# A nanobody against a KTSC domain-containing protein

A tyrosine on one of the target's helices lies at the heart of this site, with arginines nearby and lysines on a neighbouring helix. The target is a KTSC domain-containing protein, and the binder is a 122-residue nanobody (VHH). All structures and outcomes here come from a structural model: they are plausible predictions that no experiment has checked.

Target sequence: MDRIRIKSNDLKSVGYDESMQTLEIEFHHGGVYQYFGVPKKIYDGLMKSVLSHGQYHTRYIKNRYRHEKSL

Starting nanobody: QVQLVETGGGLVQAGGSLRLSCAASGNISDMFEVGWYRQAPGKQRELVAAIIYLDRLLYADSVQGRFTISRDNAKNAVYLQMNSLTPEDTAVYFCNALDIPDDSDRRAYNYWGQGTQVTVSS

Here is the predicted structure of the unmutated complex.
Amino acid sequence: MDRIRIKSNDLKSVGYDESMQTLEIEFHHGGVYQYFGVPKKIYDGLMKSVLSHGQYHTRYIKNRYRHEKSL
Amino acid sequence: QVQLVETGGGLVQAGGSLRLSCAASGNISDMFEVGWYRQAPGKQRELVAAIIYLDRLLYADSVQGRFTISRDNAKNAVYLQMNSLTPEDTAVYFCNALDIPDDSDRRAYNYWGQGTQVTVSS
């Protein structure tokens, strides 16, 4: 999945596939994770919110959506 | 544009309960998040409770099990039931709504009420 590099202490790059509702996040610690069943609104919020990307991930994504580590 | 007005604050003894209400002048049913924050003197404003996109609930650890957030979309209102209050809950409580627009050109925007004082005496 194509990802956009972002300015964040915790997140390195983020990608989203609307047709599959799949959010992909690369972390600076080296892990890449796919989150499933993620509405576009959640992705848009990650990119638009006044919160840091790490705070947004913790509040709205981390424990809300099924995910798998991907390489 | 949305205006938020909090009511229901006041003085209560420790162990008591209060119910806060937030009336909105505009439609808040499409907001990404509606909720309550609080600010004690000399402290930063902190999240207390929120209803997040698709009706997910979030509570601060310090209020979990004691406070309950709810809303009534027909009345454009948000509520906070606060039980088992302690002096550490003393703060100004603010109603909040977060708008995250669908279009790519608009930014997220937070709406805030003026706040209502909650004072819990020992």
């Amino acid at each position: 999945m194509d990802r956009i590099r972002i300015k964040s202490n915790d997140l390195k790059s983020v990608g989203y596939d609307e047709s599959m509702q799949t959010l992909e996040i690369e972390f600076h610690h080296g892990g890449v994770y796919q989150y499933f069943g993620v509405p576009k609104k959640i992705y848009d919020g990650l990119m638009k919110s006044v919160l840091s990307h790490g705070q947004y991930h913790t509040r709205y994504i981390k424990n809300r959506y099924r995910h798998e580590k991907s390489l | 544009q949305v205006q938020l007005v909090e009511t229901g604050g006041g003085l209560v003894q420790a162990g008591g309960s209060l119910r806060l209400s937030c009336a909105a002048s505009g439609n808040i049913s499409d907001m990404f998040e509606v909720g309550w924050y609080r600010q004690a003197p000399g402290k930063q404003r902190e999240l207390v409770a929120a209803i997040i996109y698709l009706d997910r609930l979030l509570y601060a650890d310090s209020v979990q099990g004691r406070f309950t957030i709810s809303r009534d979309n027909a009345k454009n209102a948000v509520y906070l039931q606060m039980n088992s209050l302690t002096p550490e809950d003393t703060a100004v409580y603010f109603c909040n709504a977060l708008d995250i627009p669908d279009d790519s050109d608009r930014r997220a925007y937070n709406y805030w009420g003026q706040g209502t004082q909650v004072t819990v005496s020992s």

Residues are numbered sequentially along each chain, not by an antibody scheme. Each variant makes one mutation in the parent sequence, meaning the best design up to that point, and is compared with it.

## 1. Isoleucine in place of Ala108

Judged against the parent sequence, isoleucine in place of Ala108 confers greatly diminished predicted binding. This CDR3 alanine only grazes the target's Lys48 and Ser49, and with isoleucine the model cannot place the binder reliably. A bulkier, branched side chain may not fit where the helix gives way to a loop.

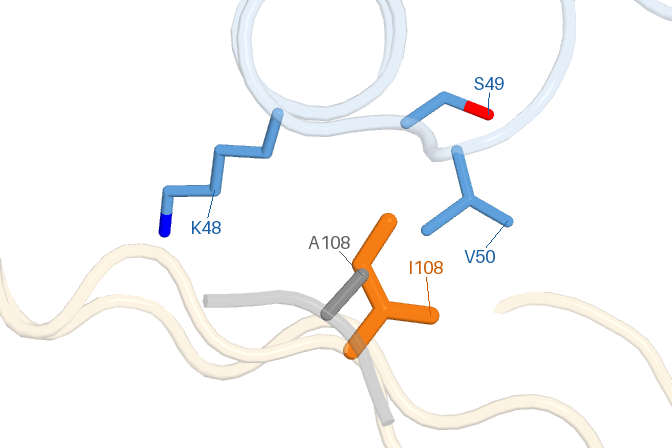
Isoleucine in place of Ala108 near the target's Lys48, Ser49 and Val50, with the old side chain gray, the new one orange and target residues blue. Only one of the repeated predictions is pictured each time, with dashes for its possible hydrogen bonds; a bond that most other predictions lack is treated as absent in the text.

## 2. Arginine in place of Leu54

With arginine in place of Leu54, the binder is predicted to bind more weakly than the parent. The CDR2 leucine brushes the target's Pro39 and Arg64, whereas arginine rests against Pro39 alone. Added positive charge is probably unwelcome on so basic a surface, and the longer chain may also fit less well.

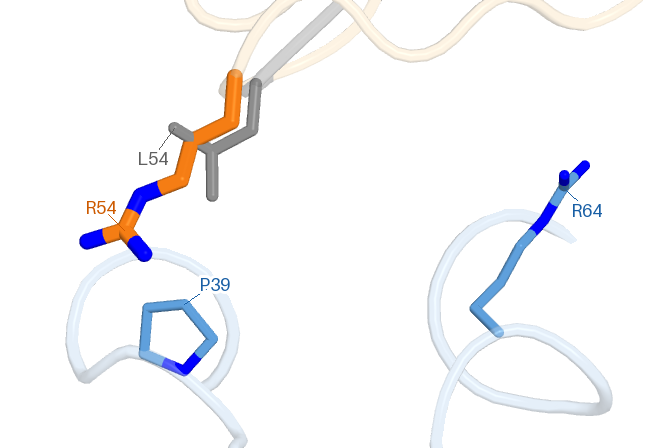
Arginine in place of Leu54, with the target's Pro39 and Arg64.

## 3. Tryptophan in place of Arg56

Tryptophan in place of Arg56 is a predicted affinity-enhancing change. In CDR2, the arginine lies against the target's Arg64, bringing two positive charges together. Tryptophan keeps that contact without the charge and also reaches the target's Tyr60, although the binder's Phe32 loses contact with the target's Tyr56. Relief of repulsion and broader packing may both contribute. This variant becomes the parent sequence.

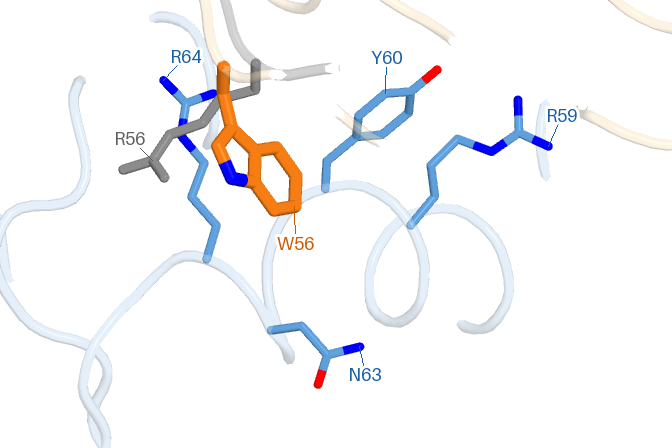
Tryptophan in place of Arg56, with the target's Arg59, Tyr60, Asn63 and Arg64.

## 4. Leucine in place of Ala108

Our model suggests that leucine in place of Ala108 severely hinders recognition of the target. Alanine sits at the fringe of the target's Lys48, Ser49 and Val50, while leucine presses against the latter two. The closer contact does not explain the loss, but together with the isoleucine result it suggests that CDR3 needs a small residue here.

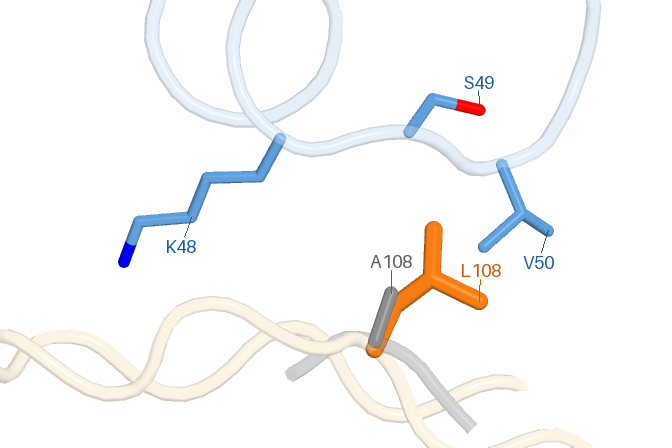
Leucine in place of Ala108, with the target's Lys48, Ser49 and Val50.

## 5. Aspartate in place of Pro101

Aspartate in place of Pro101 confers much poorer modelled binding than the parent shows. The CDR3 proline makes a backbone hydrogen bond to the target's Lys48, and the variant has no dependable binding mode. An acid near a lysine might look attractive, but proline's rigid ring probably holds the loop in the shape this bond requires.

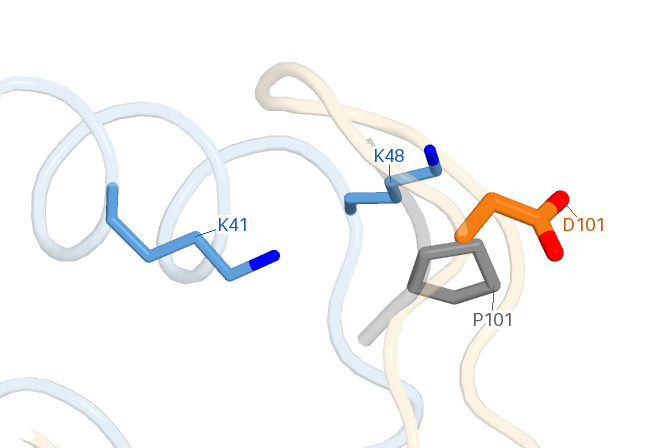
Aspartate in place of Pro101, laid onto the parent's pose, with the target's Lys41 and Lys48.

## 6. Tryptophan in place of Leu54

A binder with tryptophan in place of Leu54 is expected to bind far more weakly than the parent. Leucine makes only glancing contact with the target's Pro39 and Arg64, and with tryptophan the position of the binder becomes uncertain. Both larger residues tried here do worse, so room may be limited.

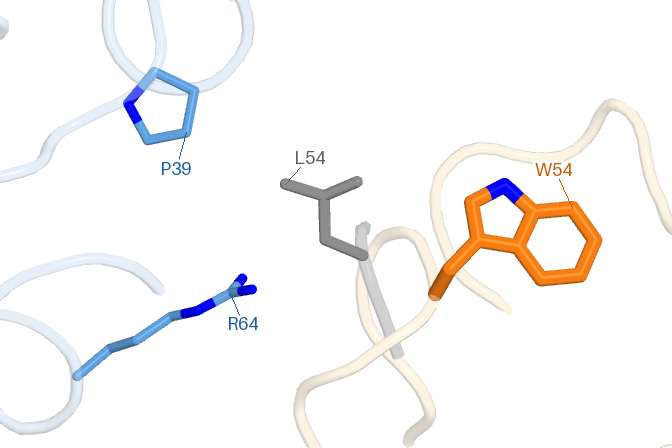
Tryptophan in place of Leu54, laid onto the parent's pose, with the target's Pro39 and Arg64.

## 7. Tyrosine in place of Ser104

Tyrosine in place of Ser104 is roughly affinity-neutral in the model. Either side chain at this CDR3 position merely skims the target's Lys48, so the ring probably has little to engage. The binder's Ala108 settles against the target's Ser49, with no clear benefit. The parent keeps its serine.

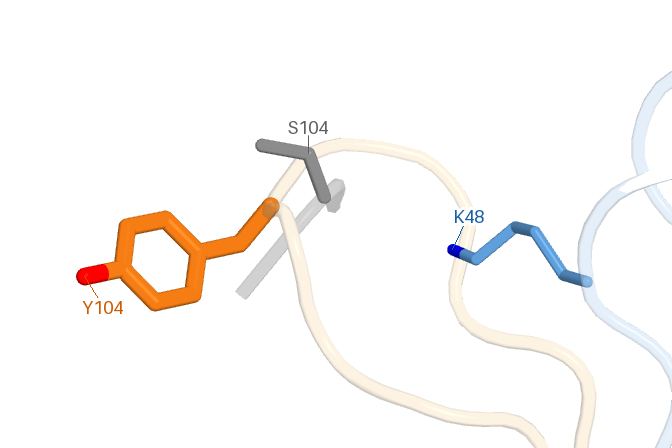
Tyrosine in place of Ser104, with the target's Lys48.

## 8. Tyrosine in place of Phe32

The model suggests that tyrosine in place of Phe32 strongly hinders recognition. The CDR1 phenylalanine nestles among the target's Lys41, Ile42 and Tyr60. Tyrosine instead meets the target's Lys41, Gly45 and Tyr56, hydrogen-bonding to the last, and the binder shifts.

The binder's Glu33 gives up its salt bridge to the target's Arg59 and its hydrogen bond to Tyr60, engaging Ser49 and Val50 instead. The binder's framework Tyr37 also loses its hydrogen bond to that arginine. The extra hydroxyl seems unsuited to the original hydrophobic niche, and the new bonds apparently do not make up for the old.

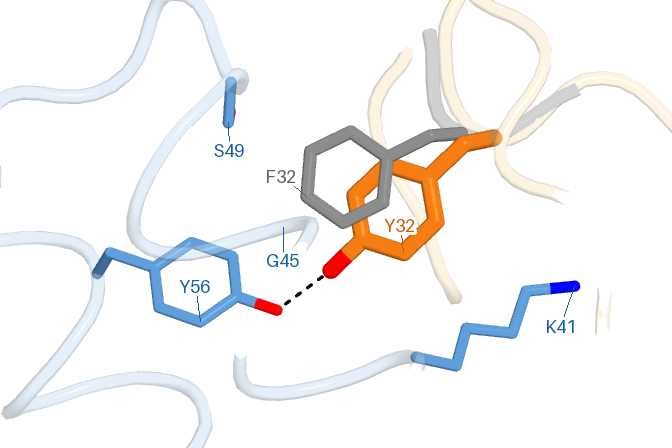
Tyrosine in place of Phe32, with the parent laid onto the new pose and the target's Lys41, Gly45, Ser49 and Tyr56 shown.

## 9. Valine in place of Leu98

Against the parent, valine in place of Leu98 confers essentially no change in predicted binding. This CDR3 leucine just reaches the target's Tyr60, and the shorter valine makes no consistent contact with the target. That light touch appears dispensable. The mutation is not carried forward.

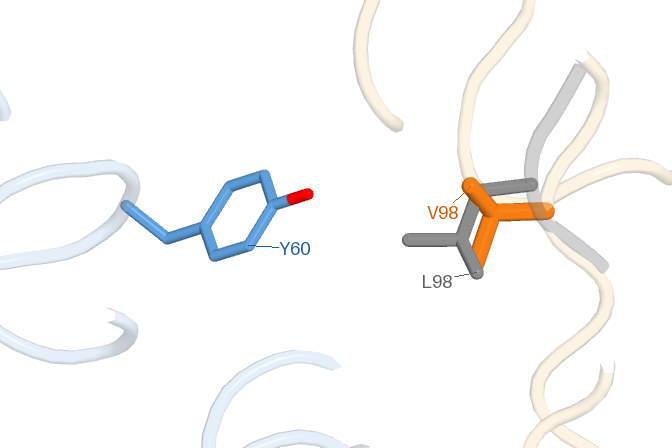
Valine in place of Leu98, with the target's Tyr60.

## 10. Leucine in place of Trp56

With leucine in place of Trp56, the binder is computed to bind much more weakly than the parent. Tryptophan spans the target's Tyr60 and Arg64, whereas leucine retains only Arg64. Since leucine is also uncharged, tryptophan's advantage probably involves its broad ring as well as the removal of the original charge.

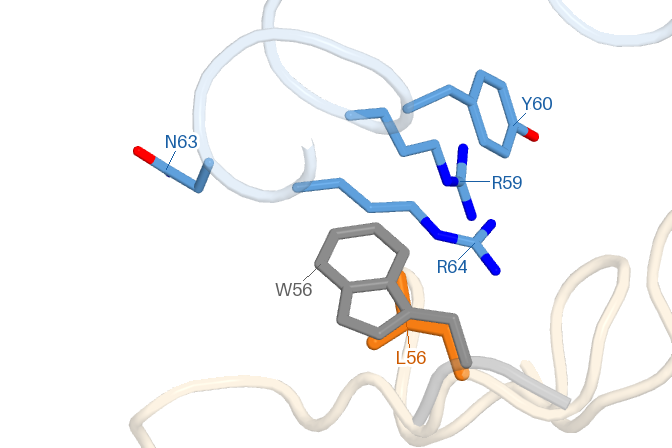
Leucine in place of Trp56, with the target's Arg59, Tyr60, Asn63 and Arg64.

## 11. Histidine in place of Asp102

Histidine in place of Asp102 is predicted to reduce affinity sharply. The CDR3 aspartate forms a salt bridge with the target's Lys41, and without it this variant finds no convincing place on the target. Histidine is bulkier and lacks the negative charge, and either difference could matter.

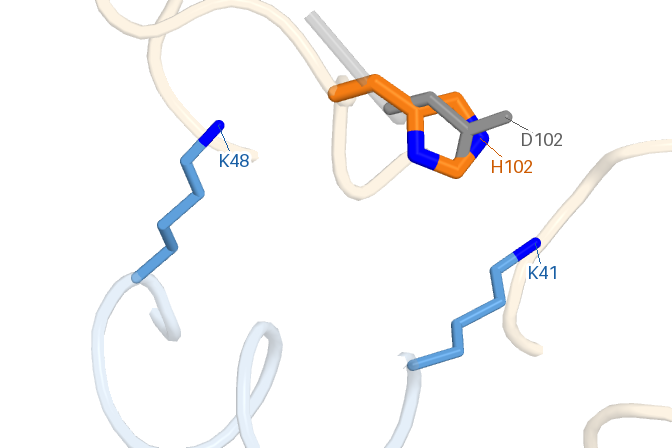
Histidine in place of Asp102, with the target's Lys41 and Lys48.

## 12. Methionine in place of Trp56

Our model suggests that methionine in place of Trp56 hinders recognition. Like leucine, it keeps contact with the target's Arg64 but loses Tyr60. The penalty is smaller than leucine's, perhaps because an unbranched chain adapts more easily, but neither matches the flat aromatic surface of tryptophan.

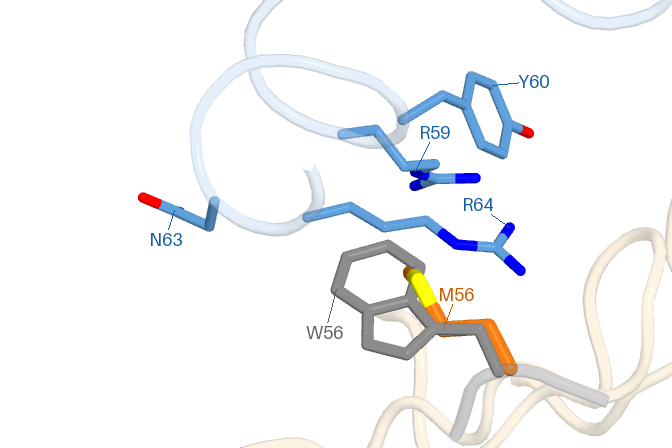
Methionine in place of Trp56, with the target's Arg59, Tyr60, Asn63 and Arg64.

## 13. Glycine in place of Leu98

Relative to the parent, glycine in place of Leu98 confers far weaker predicted binding. Leucine's contact with the target's Tyr60 is marginal, yet with glycine the model settles on no trustworthy complex. Valine gives up that contact harmlessly, so the likelier cause is within the binder, where a side chain may be needed to support the base of CDR3.

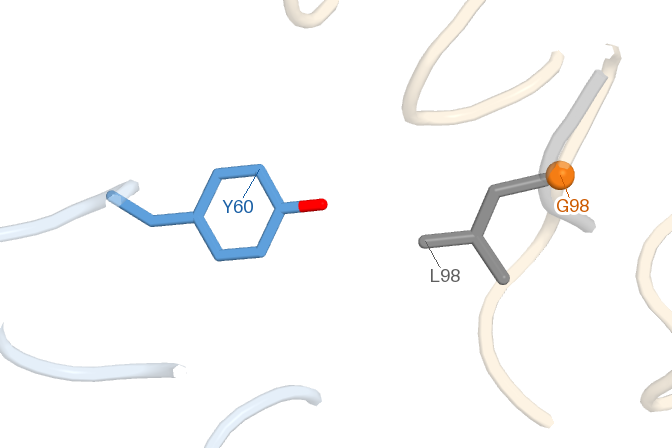
Glycine in place of Leu98, laid onto the parent's pose, with the target's Tyr60.

## 14. Glutamine in place of Leu58

A binder with glutamine in place of Leu58 is predicted to bind more strongly than the parent. In the parent, this CDR2 leucine only brushes the target's Arg59. Glutamine, whose amide can both donate and accept, hydrogen-bonds to that arginine's backbone and side chain, which probably accounts for the gain. The binder's Phe32 also regains the target's Tyr56, and its Ala108 rests against the target's Ser49. This variant becomes the parent sequence, carrying Trp56 and Gln58.

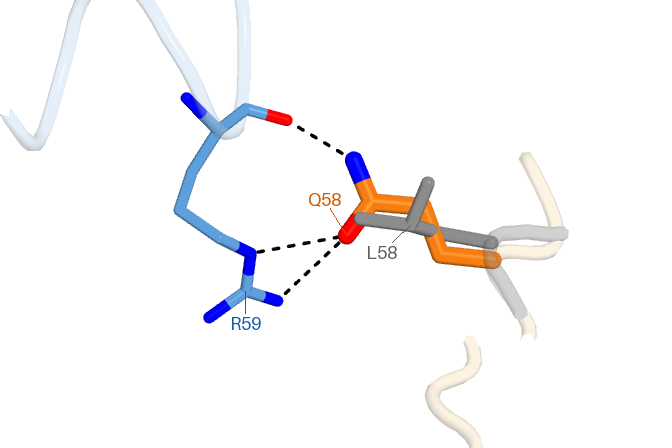
Glutamine in place of Leu58, with the target's Arg59.

## 15. Proline in place of Ala50

Proline in place of Ala50 is a strongly affinity-reducing change in the model. Alanine, at the start of CDR2, lightly touches the target's Arg59, while proline has no lasting target contact. The binder also loses the hydrogen bond from Gln58 to the target's Arg59 side chain, and the one from its Arg106 backbone to the target's Lys48. Proline may distort the strand that supports the binding surface.

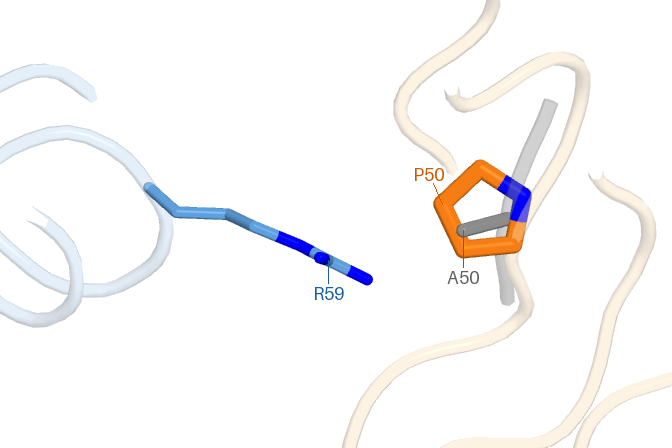
Proline in place of Ala50, with the target's Arg59.

## 16. Threonine in place of Asp102

The model suggests that threonine in place of Asp102 hinders recognition. The salt bridge to the target's Lys41 gives way to faint contacts with Lys41 and Lys48. Threonine costs less than histidine did against the earlier parent, but both results point to a need for negative charge here.

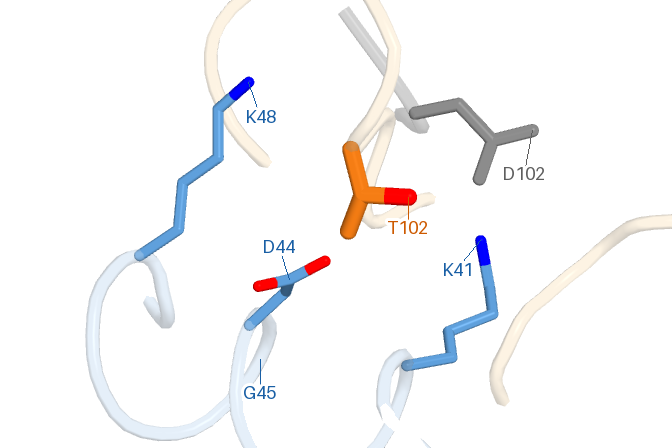
Threonine in place of Asp102, with the target's Lys41, Asp44, Gly45 and Lys48.

## 17. Aspartate in place of Glu33

Compared with the parent, aspartate in place of Glu33 confers diminished predicted binding. Both acids at this CDR1 position form a salt bridge with the target's Arg59, and both hydrogen-bond to and lie against its Tyr60. The binder's Leu98 even gains contact with that tyrosine. These contacts do not explain the loss, though the shorter side chain may make the same bonds with poorer geometry.

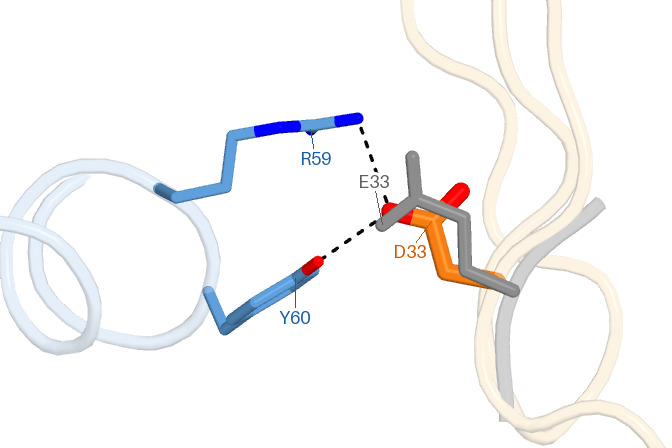
Aspartate in place of Glu33, with the target's Arg59 and Tyr60.

## 18. Tryptophan in place of Tyr53

With tryptophan in place of Tyr53, the binder is expected to bind far more weakly than the parent. Either CDR2 ring sits against the target's Pro39, Lys41 and Ile42, with a backbone hydrogen bond to Arg64. The binder's Trp56 additionally reaches the target's Arg59. Nothing in these contacts accounts for the drop, although the larger ring may be a strained fit.

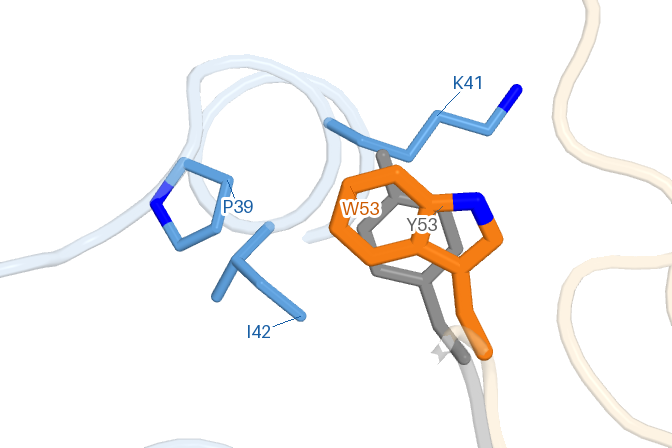
Tryptophan in place of Tyr53, with the target's Pro39, Lys41 and Ile42.

## The final design

The best design is variant 14, with tryptophan in place of Arg56 and glutamine in place of Leu58. It is predicted to bind far better than the starting nanobody, and its interface is modelled with confidence.

Final nanobody: QVQLVETGGGLVQAGGSLRLSCAASGNISDMFEVGWYRQAPGKQRELVAAIIYLDWLQYADSVQGRFTISRDNAKNAVYLQMNSLTPEDTAVYFCNALDIPDDSDRRAYNYWGQGTQVTVSS

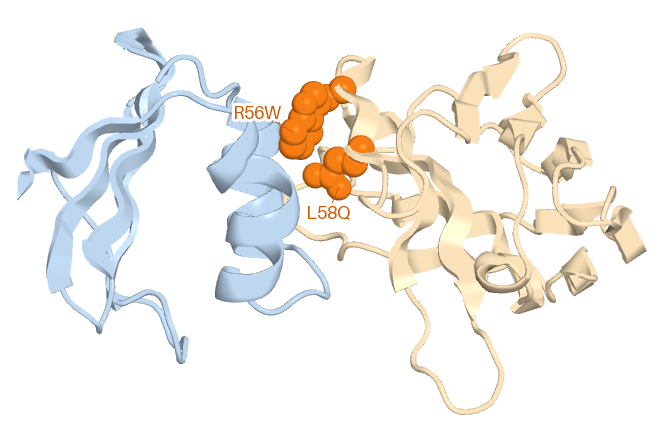
The final complex, with the target pale blue, the binder pale orange and the side chains that differ from the start as orange spheres.

## What this target wants from a binder

The predictions favor aromatic side chains of particular shapes. On the binder, phenylalanine at 32 fits among the target's Lys41, Ile42, Tyr56 and Tyr60. Tyrosine at 53 covers the target's Pro39, Lys41 and Ile42, and tryptophan at 56 spans its Tyr60, Asn63 and Arg64.

They also favor acidic or polar partners for the target's basic residues. The binder's Glu33, Tyr37 and Gln58 engage the target's Arg59, and its Asp102 pairs with the target's Lys41. The CDR3 backbone at Pro101, Asp103 and Arg106 holds the target's Lys48, so the shape of that loop is probably worth preserving.

The model disfavors arginine near the target's Arg64, extra bulk at binder positions 53, 54 and 108, a hydroxyl on the ring at 32, a shorter acid at 33 and loss of the charge at 102. Proline at 50, glycine at 98 and aspartate at 101 are also costly, probably because they disturb the backbone. Valine at 98 and tyrosine at 104 are tolerated, but offer no predicted gain.